Substitutions in a nanobody against an HK97 gp10 family phage protein

The target was an HK97 gp10 family phage protein from Bradyrhizobium: MLTADEHVLLGELVEIINQIEDMMIDSLAPIDPAASMEVKSLPGLGPQAKRWADALSWRVGGQALASQILSVGGELVQFAEDRNDFIHALYSGVYCVGYVQPGYQATTATRHRTGNERSTAELEAIRNRAATLSWSVDGIIKAI

The starting nanobody, numbered sequentially along its chain, was: EVQLVESGGGLVQAGGSLRLSCVASGIDVEFSFLAWYRQPPGNERDWVATILGLVITYADSVKGRFTVSRDNAKNTLYLQMNSLEPEDTATYYCWDFSNKIWGQGTLVTVSS

Co-folded model of the target and the binder:
Amino acid sequence: MLTADEHVLLGELVEIINQIEDMMIDSLAPIDPAASMEVKSLPGLGPQAKRWADALSWRVGGQALASQILSVGGELVQFAEDRNDFIHALYSGVYCVGYVQPGYQATTATRHRTGNERSTAELEAIRNRAATLSWSVDGIIKAI
Amino acid sequence: EVQLVESGGGLVQAGGSLRLSCVASGIDVEFSFLAWYRQPPGNERDWVATILGLVITYADSVKGRFTVSRDNAKNTLYLQMNSLEPEDTATYYCWDFSNKIWGQGTLVTVSS
Repeated sequence: MLTADEHVLLGELVEIINQIEDMMIDSLAPIDPAASMEVKSLPGLGPQAKRWADALSWRVGGQALASQILSVGGELVQFAEDRNDFIHALYSGVYCVGYVQPGYQATTATRHRTGNERSTAELEAIRNRAATLSWSVDGIIKAI
Repeated sequence: EVQLVESGGGLVQAGGSLRLSCVASGIDVEFSFLAWYRQPPGNERDWVATILGLVITYADSVKGRFTVSRDNAKNTLYLQMNSLEPEDTATYYCWDFSNKIWGQGTLVTVSS
């Protein structure tokens, strides 16, 4: 069961991810409307980020911007995978039922069971990573 | 006003190393979208490396030899250049994508 602090962090994470998705869709809309609609229809941050980076990097002038867009897109794809793995393990009940989830270091989480601070700290780090990526996407869009 | 001031250029032998600095004012390098470019004599400016957030990207010609870093306390962006070659001879500039501002440049000469 999540603490109140963990619920707040998860809510903030969801808001940040929604902001990233909106920025990806909105940045493509004026220059590649078909790609914008495709990103909107894709089933999650990872596929959306890959399509966004591929489409946007094709449209910008200069190797610096194109390379940065592709790298930020790749980082968003990796973040989506890492976030999914952590959130799934967080809700798996590892703390309560003694079952070990293969994708989450459940033995590590079990060892730190008495410290809600560990799972809260990891969730805070994920929220902060999302915020940094959101700022990176915004910085790219404003540089265009 | 935003200003970028490069320093650390000079004459160096091929195979040598040099570290360039770009001291910023009016912006915070930690949160800025910055790049290193270079202009060889008589040529156009070429992209060298870019930093934004946690992501650093490099031109293929400098990968493995050049490293970008920053010191947020000194508000300074660095370019560490190793294994220098004569074709690295250029005036090196830092660039701010958001404000569209160049520094004045610092000359690097690599002798054979």

All structures and outcomes described here are computed predictions, unverified by measurement.

The first mutant, leucine 52 to threonine with glycine 53 to leucine, was predicted to leave the binder far less able to bind the target. Leu52 had rested against the target's Gln68, Trp135, Ser136 and Ile140, whereas threonine offered only a hydrogen bond to Gln68. The new Leu53 reached the target's Thr132. Lost nonpolar contact at position 52 may have been the cost, but neither substitution was tested alone.

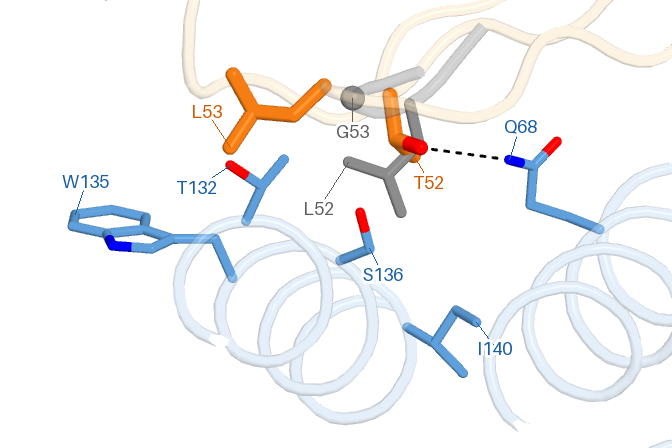
Leucine 52 to threonine and glycine 53 to leucine, with old side chains gray, new ones orange, and target Gln68, Thr132, Trp135, Ser136 and Ile140 blue. Dashes in these pictures mark polar contacts in a single prediction; the text goes by what most predictions agree on, which may be fewer bonds.

The binder bearing threonine 57 to valine was modelled to engage the target about as tightly as the running best, still the starting design. Valine, similar in shape, stayed against the target's Ser67 and Gln68. It could not hydrogen bond to Gln68, but the binder's Thr50 now did, perhaps compensating. The substitution was not kept.

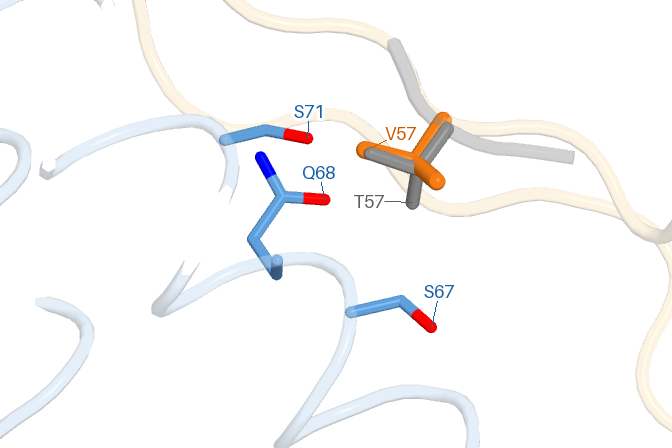
Threonine 57 to valine, beside target Ser67, Gln68 and Ser71.

The mutant combining leucine 52 to tyrosine and valine 55 to tyrosine was expected to bind far less avidly than the running best. Val55 had lain against the target's Ser71, Val72 and Glu75, and Leu52 had also been closely engaged. Larger rings may not have fitted, but no reliable binding arrangement emerged to show this.

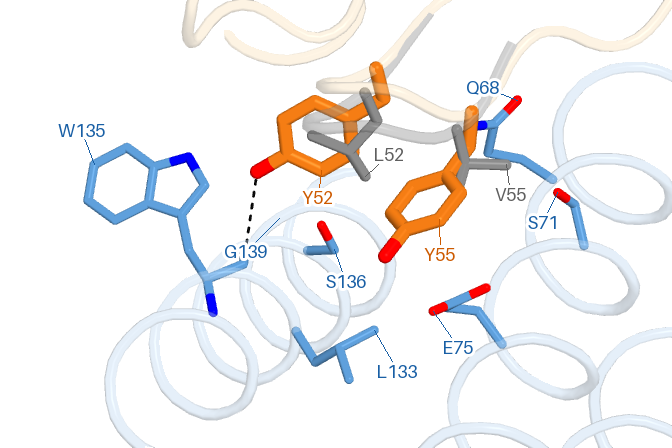
Leucine 52 to tyrosine and valine 55 to tyrosine, with target residues including Gln68, Ser71, Glu75 and Trp135.

For threonine 50 to asparagine with valine 55 to serine, the takeaway was that predicted binding improved. Thr50 had simply leaned on the target's Gln68, while Asn50 added hydrogen bonds to it and to the backbone of Ala64. Ser55 traded valine's nonpolar contacts for hydrogen bonds to the target's Gln68 and Ser71, kept the backbone bond to Gln68 and added another to Glu75. Polar side chains seemed to suit this polar stretch of helix, although neither could be credited separately. This mutant became the running best.

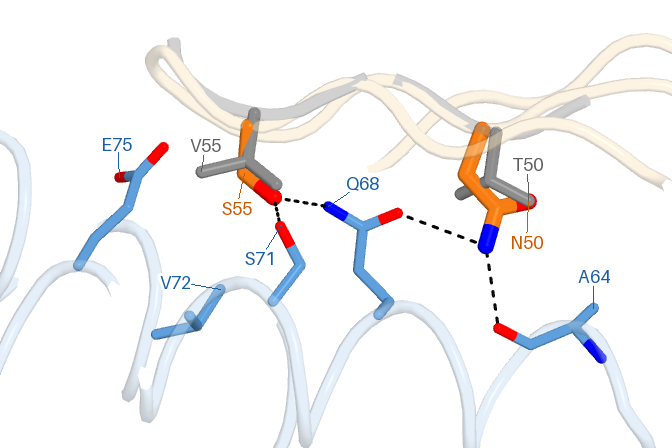
Threonine 50 to asparagine and valine 55 to serine, beside target Ala64, Gln68, Ser71, Val72 and Glu75.

According to the model, serine 55 to alanine with phenylalanine 97 to valine likely diminished binding greatly. Alanine, lacking a hydroxyl, lost the side-chain hydrogen bonds to the target's Gln68 and Ser71. Phe97 had covered the target's Leu65 and Ala143, but valine only grazed Ala143, and the binder's Lys100 lost its hydrogen bond to that residue's backbone. Either substitution could have been responsible, and both were dropped.

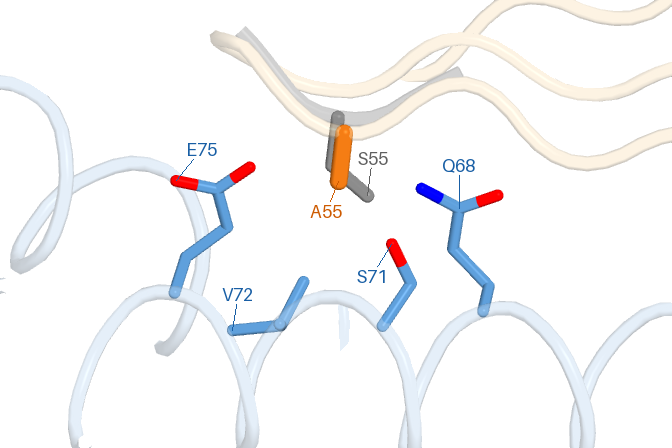
Serine 55 to alanine, beside target Gln68, Ser71, Val72 and Glu75.

The glycine 53 to phenylalanine mutant was predicted to leave the binder better able to bind the target. Glycine, with no side chain, had scarcely reached the target's Thr132 and Ser136. The ring settled against both and against Trp135, probably burying surface that had been left open. Elsewhere, the binder's Thr57 gained a hydrogen bond to the target's Ser67, and Ser55 now bonded to the target's Glu75 through its side chain instead of its backbone. Phe53 joined Asn50 and Ser55 in the running best.

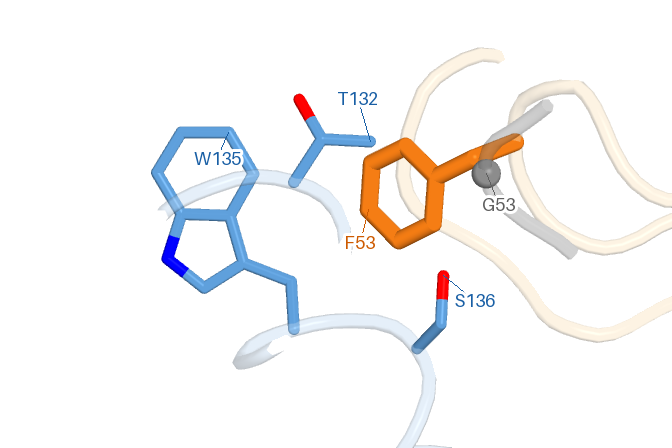
Glycine 53 to phenylalanine, beside target Thr132, Trp135 and Ser136.

The binder bearing phenylalanine 33 to threonine was computed to engage the target far less tightly than the running best. Phe33 had bridged two helical segments of the target, touching Leu65 and Gln68 on one and Ile140 and Ala143 on the other. Threonine kept only Ala143 and added a hydrogen bond to the target's Gly139 backbone, apparently a poor exchange for a broad hydrophobic contact.

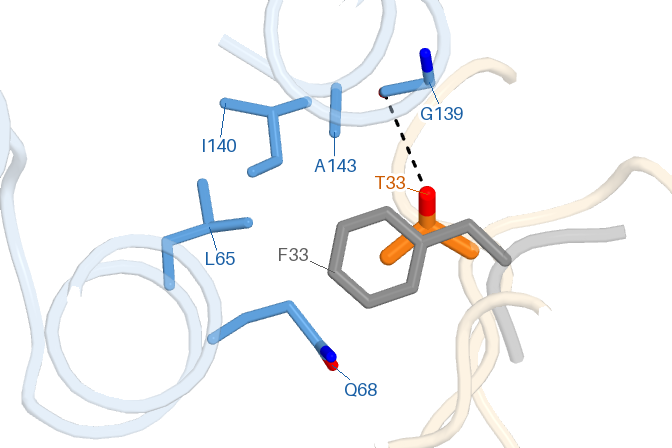
Phenylalanine 33 to threonine, beside target Leu65, Gln68, Gly139, Ile140 and Ala143.

The mutant pairing phenylalanine 33 to proline with threonine 57 to serine was expected to bind far less avidly than the running best. It could not be placed on the target with confidence. Proline removed the bridging ring and constrained the backbone, while serine removed a methyl group near the target's Ser67 and Gln68. Their effects could not be separated.

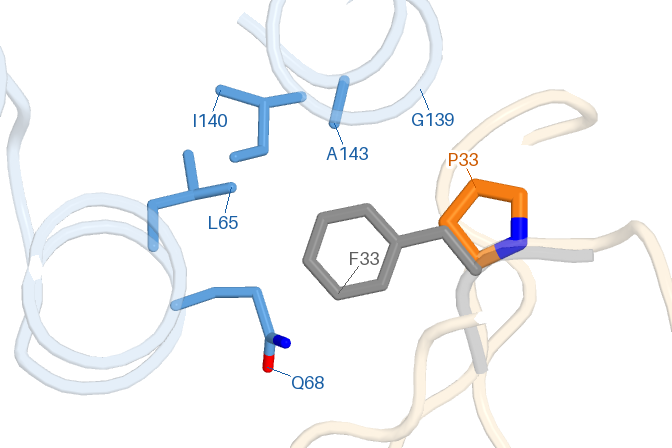
Phenylalanine 33 to proline, laid onto the earlier design's pose, with target Leu65, Gln68, Gly139, Ile140 and Ala143.

The takeaway for threonine 57 to tyrosine was that predicted binding deteriorated sharply. Threonine had nestled against the target's Ser67 and Gln68 and hydrogen bonded to both, whereas tyrosine merely rested on Ser67. Since valine had been tolerated earlier without such bonds, size and shape probably mattered more here than the hydroxyl.

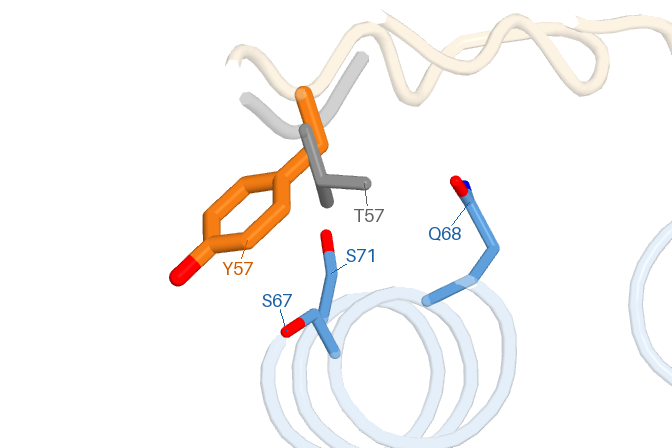
Threonine 57 to tyrosine, beside target Ser67, Gln68 and Ser71.

By the model's account, phenylalanine 33 to tyrosine likely weakened binding severely. No dependable complex was obtained, so the new contacts were unknown. Tyrosine adds only a hydroxyl, which suggested that the site formed by the target's Leu65, Ile140 and Ala143 lacked either room or a partner for that polar group.

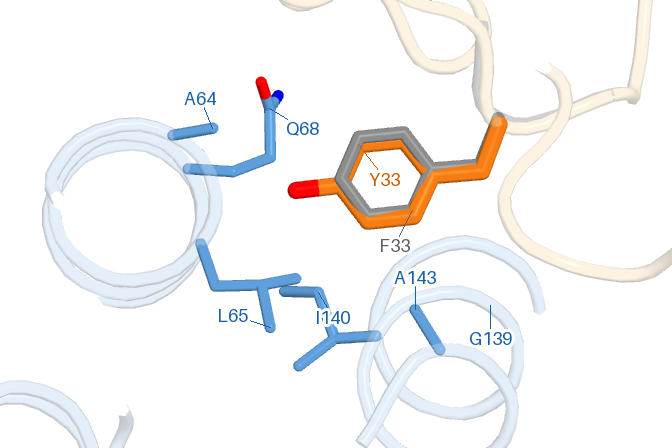
Phenylalanine 33 to tyrosine, laid onto the earlier design's pose, with target residues including Leu65, Gln68, Ile140 and Ala143.

The isoleucine 51 to proline mutant was predicted to leave the binder far less able to bind the target. Ile51 had only brushed the target's Gln68, and the mutant's placement was uncertain, so contacts did not explain the result. Proline, which lacks a backbone hydrogen bond donor, may have distorted the segment carrying the binder's Asn50, Leu52 and Phe53.

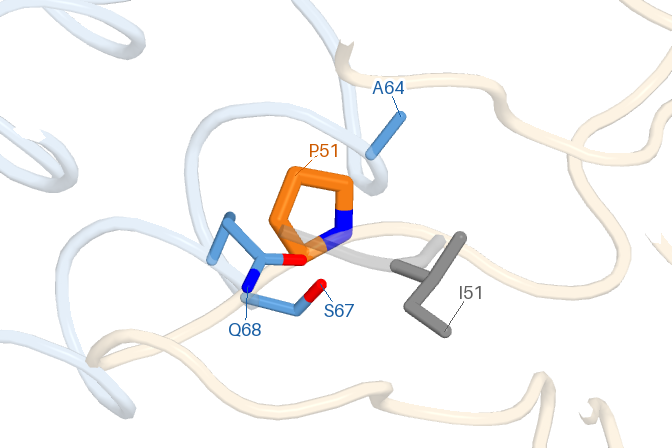
Isoleucine 51 to proline, laid onto the earlier design's pose, with target Ala64, Ser67 and Gln68.

The binder bearing phenylalanine 33 to glutamine and serine 55 to valine was modelled to engage the target far less tightly than the running best. It had no trustworthy bound structure. Glutamine put a polar amide in place of the bridging ring, and valine removed the hydroxyl that had bonded to the target's Gln68, Ser71 and Glu75. Both could have contributed.

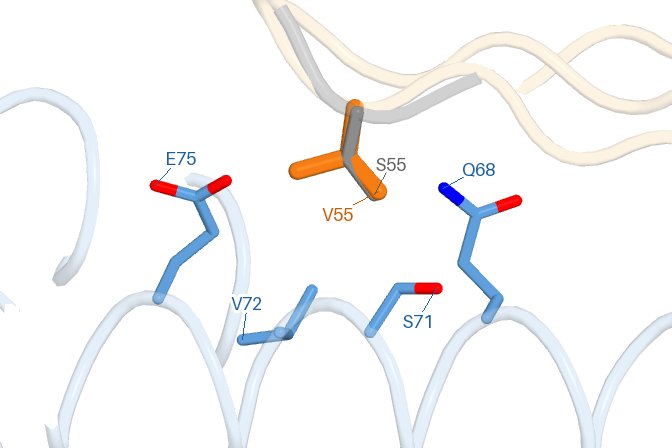
Serine 55 to valine, beside target Gln68, Ser71, Val72 and Glu75.

The phenylalanine 33 to histidine mutant was expected to bind far less avidly than the running best. Its position on the target was again unresolved. Histidine is aromatic but smaller and more polar, so a ring alone seemed insufficient beside the target's Leu65 and Ile140.

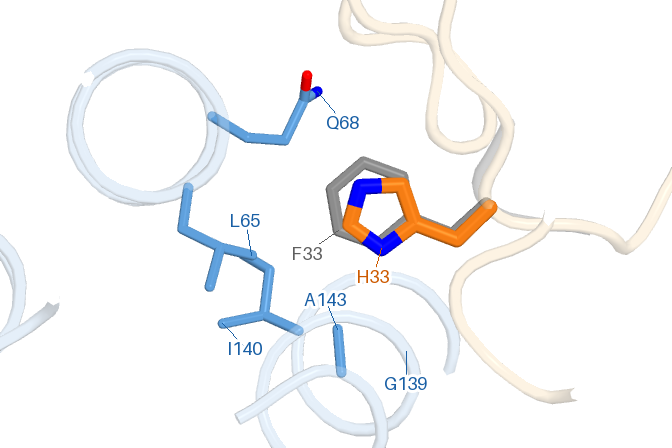
Phenylalanine 33 to histidine, laid onto the earlier design's pose, with target Leu65, Gln68, Gly139, Ile140 and Ala143.

For phenylalanine 97 to leucine, the takeaway was that computed binding deteriorated. Phe97 had spanned the target's Ala64, Leu65 and Ala143, while leucine, like valine before it, made only glancing contact with Ala143. Being hydrophobic was apparently not enough without the ring's reach.

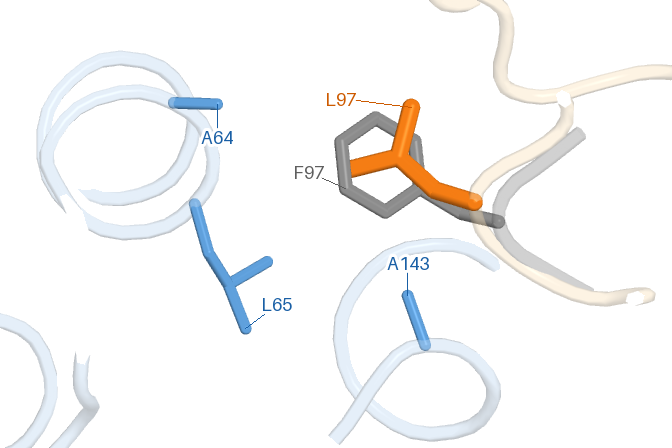
Phenylalanine 97 to leucine, beside target Ala64, Leu65 and Ala143.

From what the model said, serine 55 to threonine likely had little effect on binding. Threonine kept the backbone hydrogen bond to the target's Gln68 and the side-chain bond to Glu75. It gave up the side-chain bonds to Gln68 and Ser71 but pressed against Val72 and Glu75, plausibly an even trade. Serine was retained.

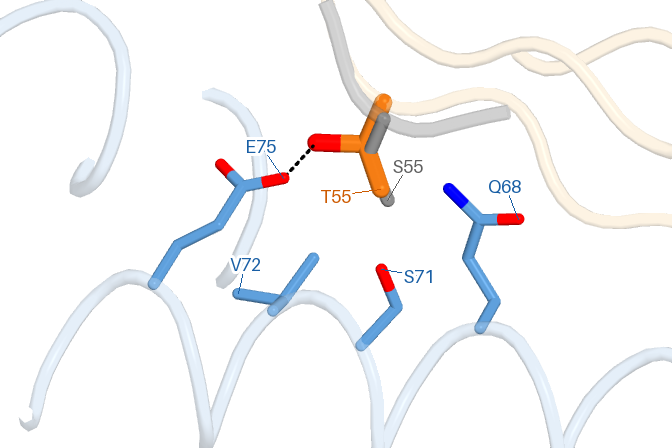
Serine 55 to threonine, beside target Gln68, Ser71, Val72 and Glu75.

The best design overall carried threonine 50 to asparagine, glycine 53 to phenylalanine and valine 55 to serine. It was predicted to bind far better than the starting nanobody, with a confidently modelled interface.

Its sequence was: EVQLVESGGGLVQAGGSLRLSCVASGIDVEFSFLAWYRQPPGNERDWVANILFLSITYADSVKGRFTVSRDNAKNTLYLQMNSLEPEDTATYYCWDFSNKIWGQGTLVTVSS

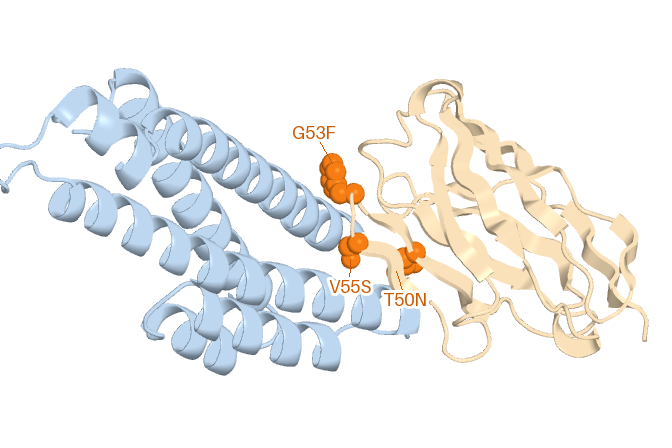
The final complex, with the target pale blue, the binder pale orange and the side chains that differ from the start as orange spheres.

The predictions favored a binder with phenylalanines at positions 33 and 97, over the target's hydrophobic patch around Leu65 and Ala143, and another at 53, against the target's Thr132, Trp135 and Ser136. Around the target's Gln68 they favored compact side chains: asparagine at binder position 50 together with serine or threonine at 55, and threonine or the similarly shaped valine at 57. The binder's Trp47, against the target's Gln63, Ala64 and Ser67, and its Lys100, bonded to the target's Ala143 backbone, also carried the interface but were never varied.

The predictions disfavored smaller or more polar residues at binder position 33, shorter aliphatic ones at 97, tyrosine at 57 and proline at 51. They also supported keeping the binder's Leu52, although it was only ever changed alongside another residue.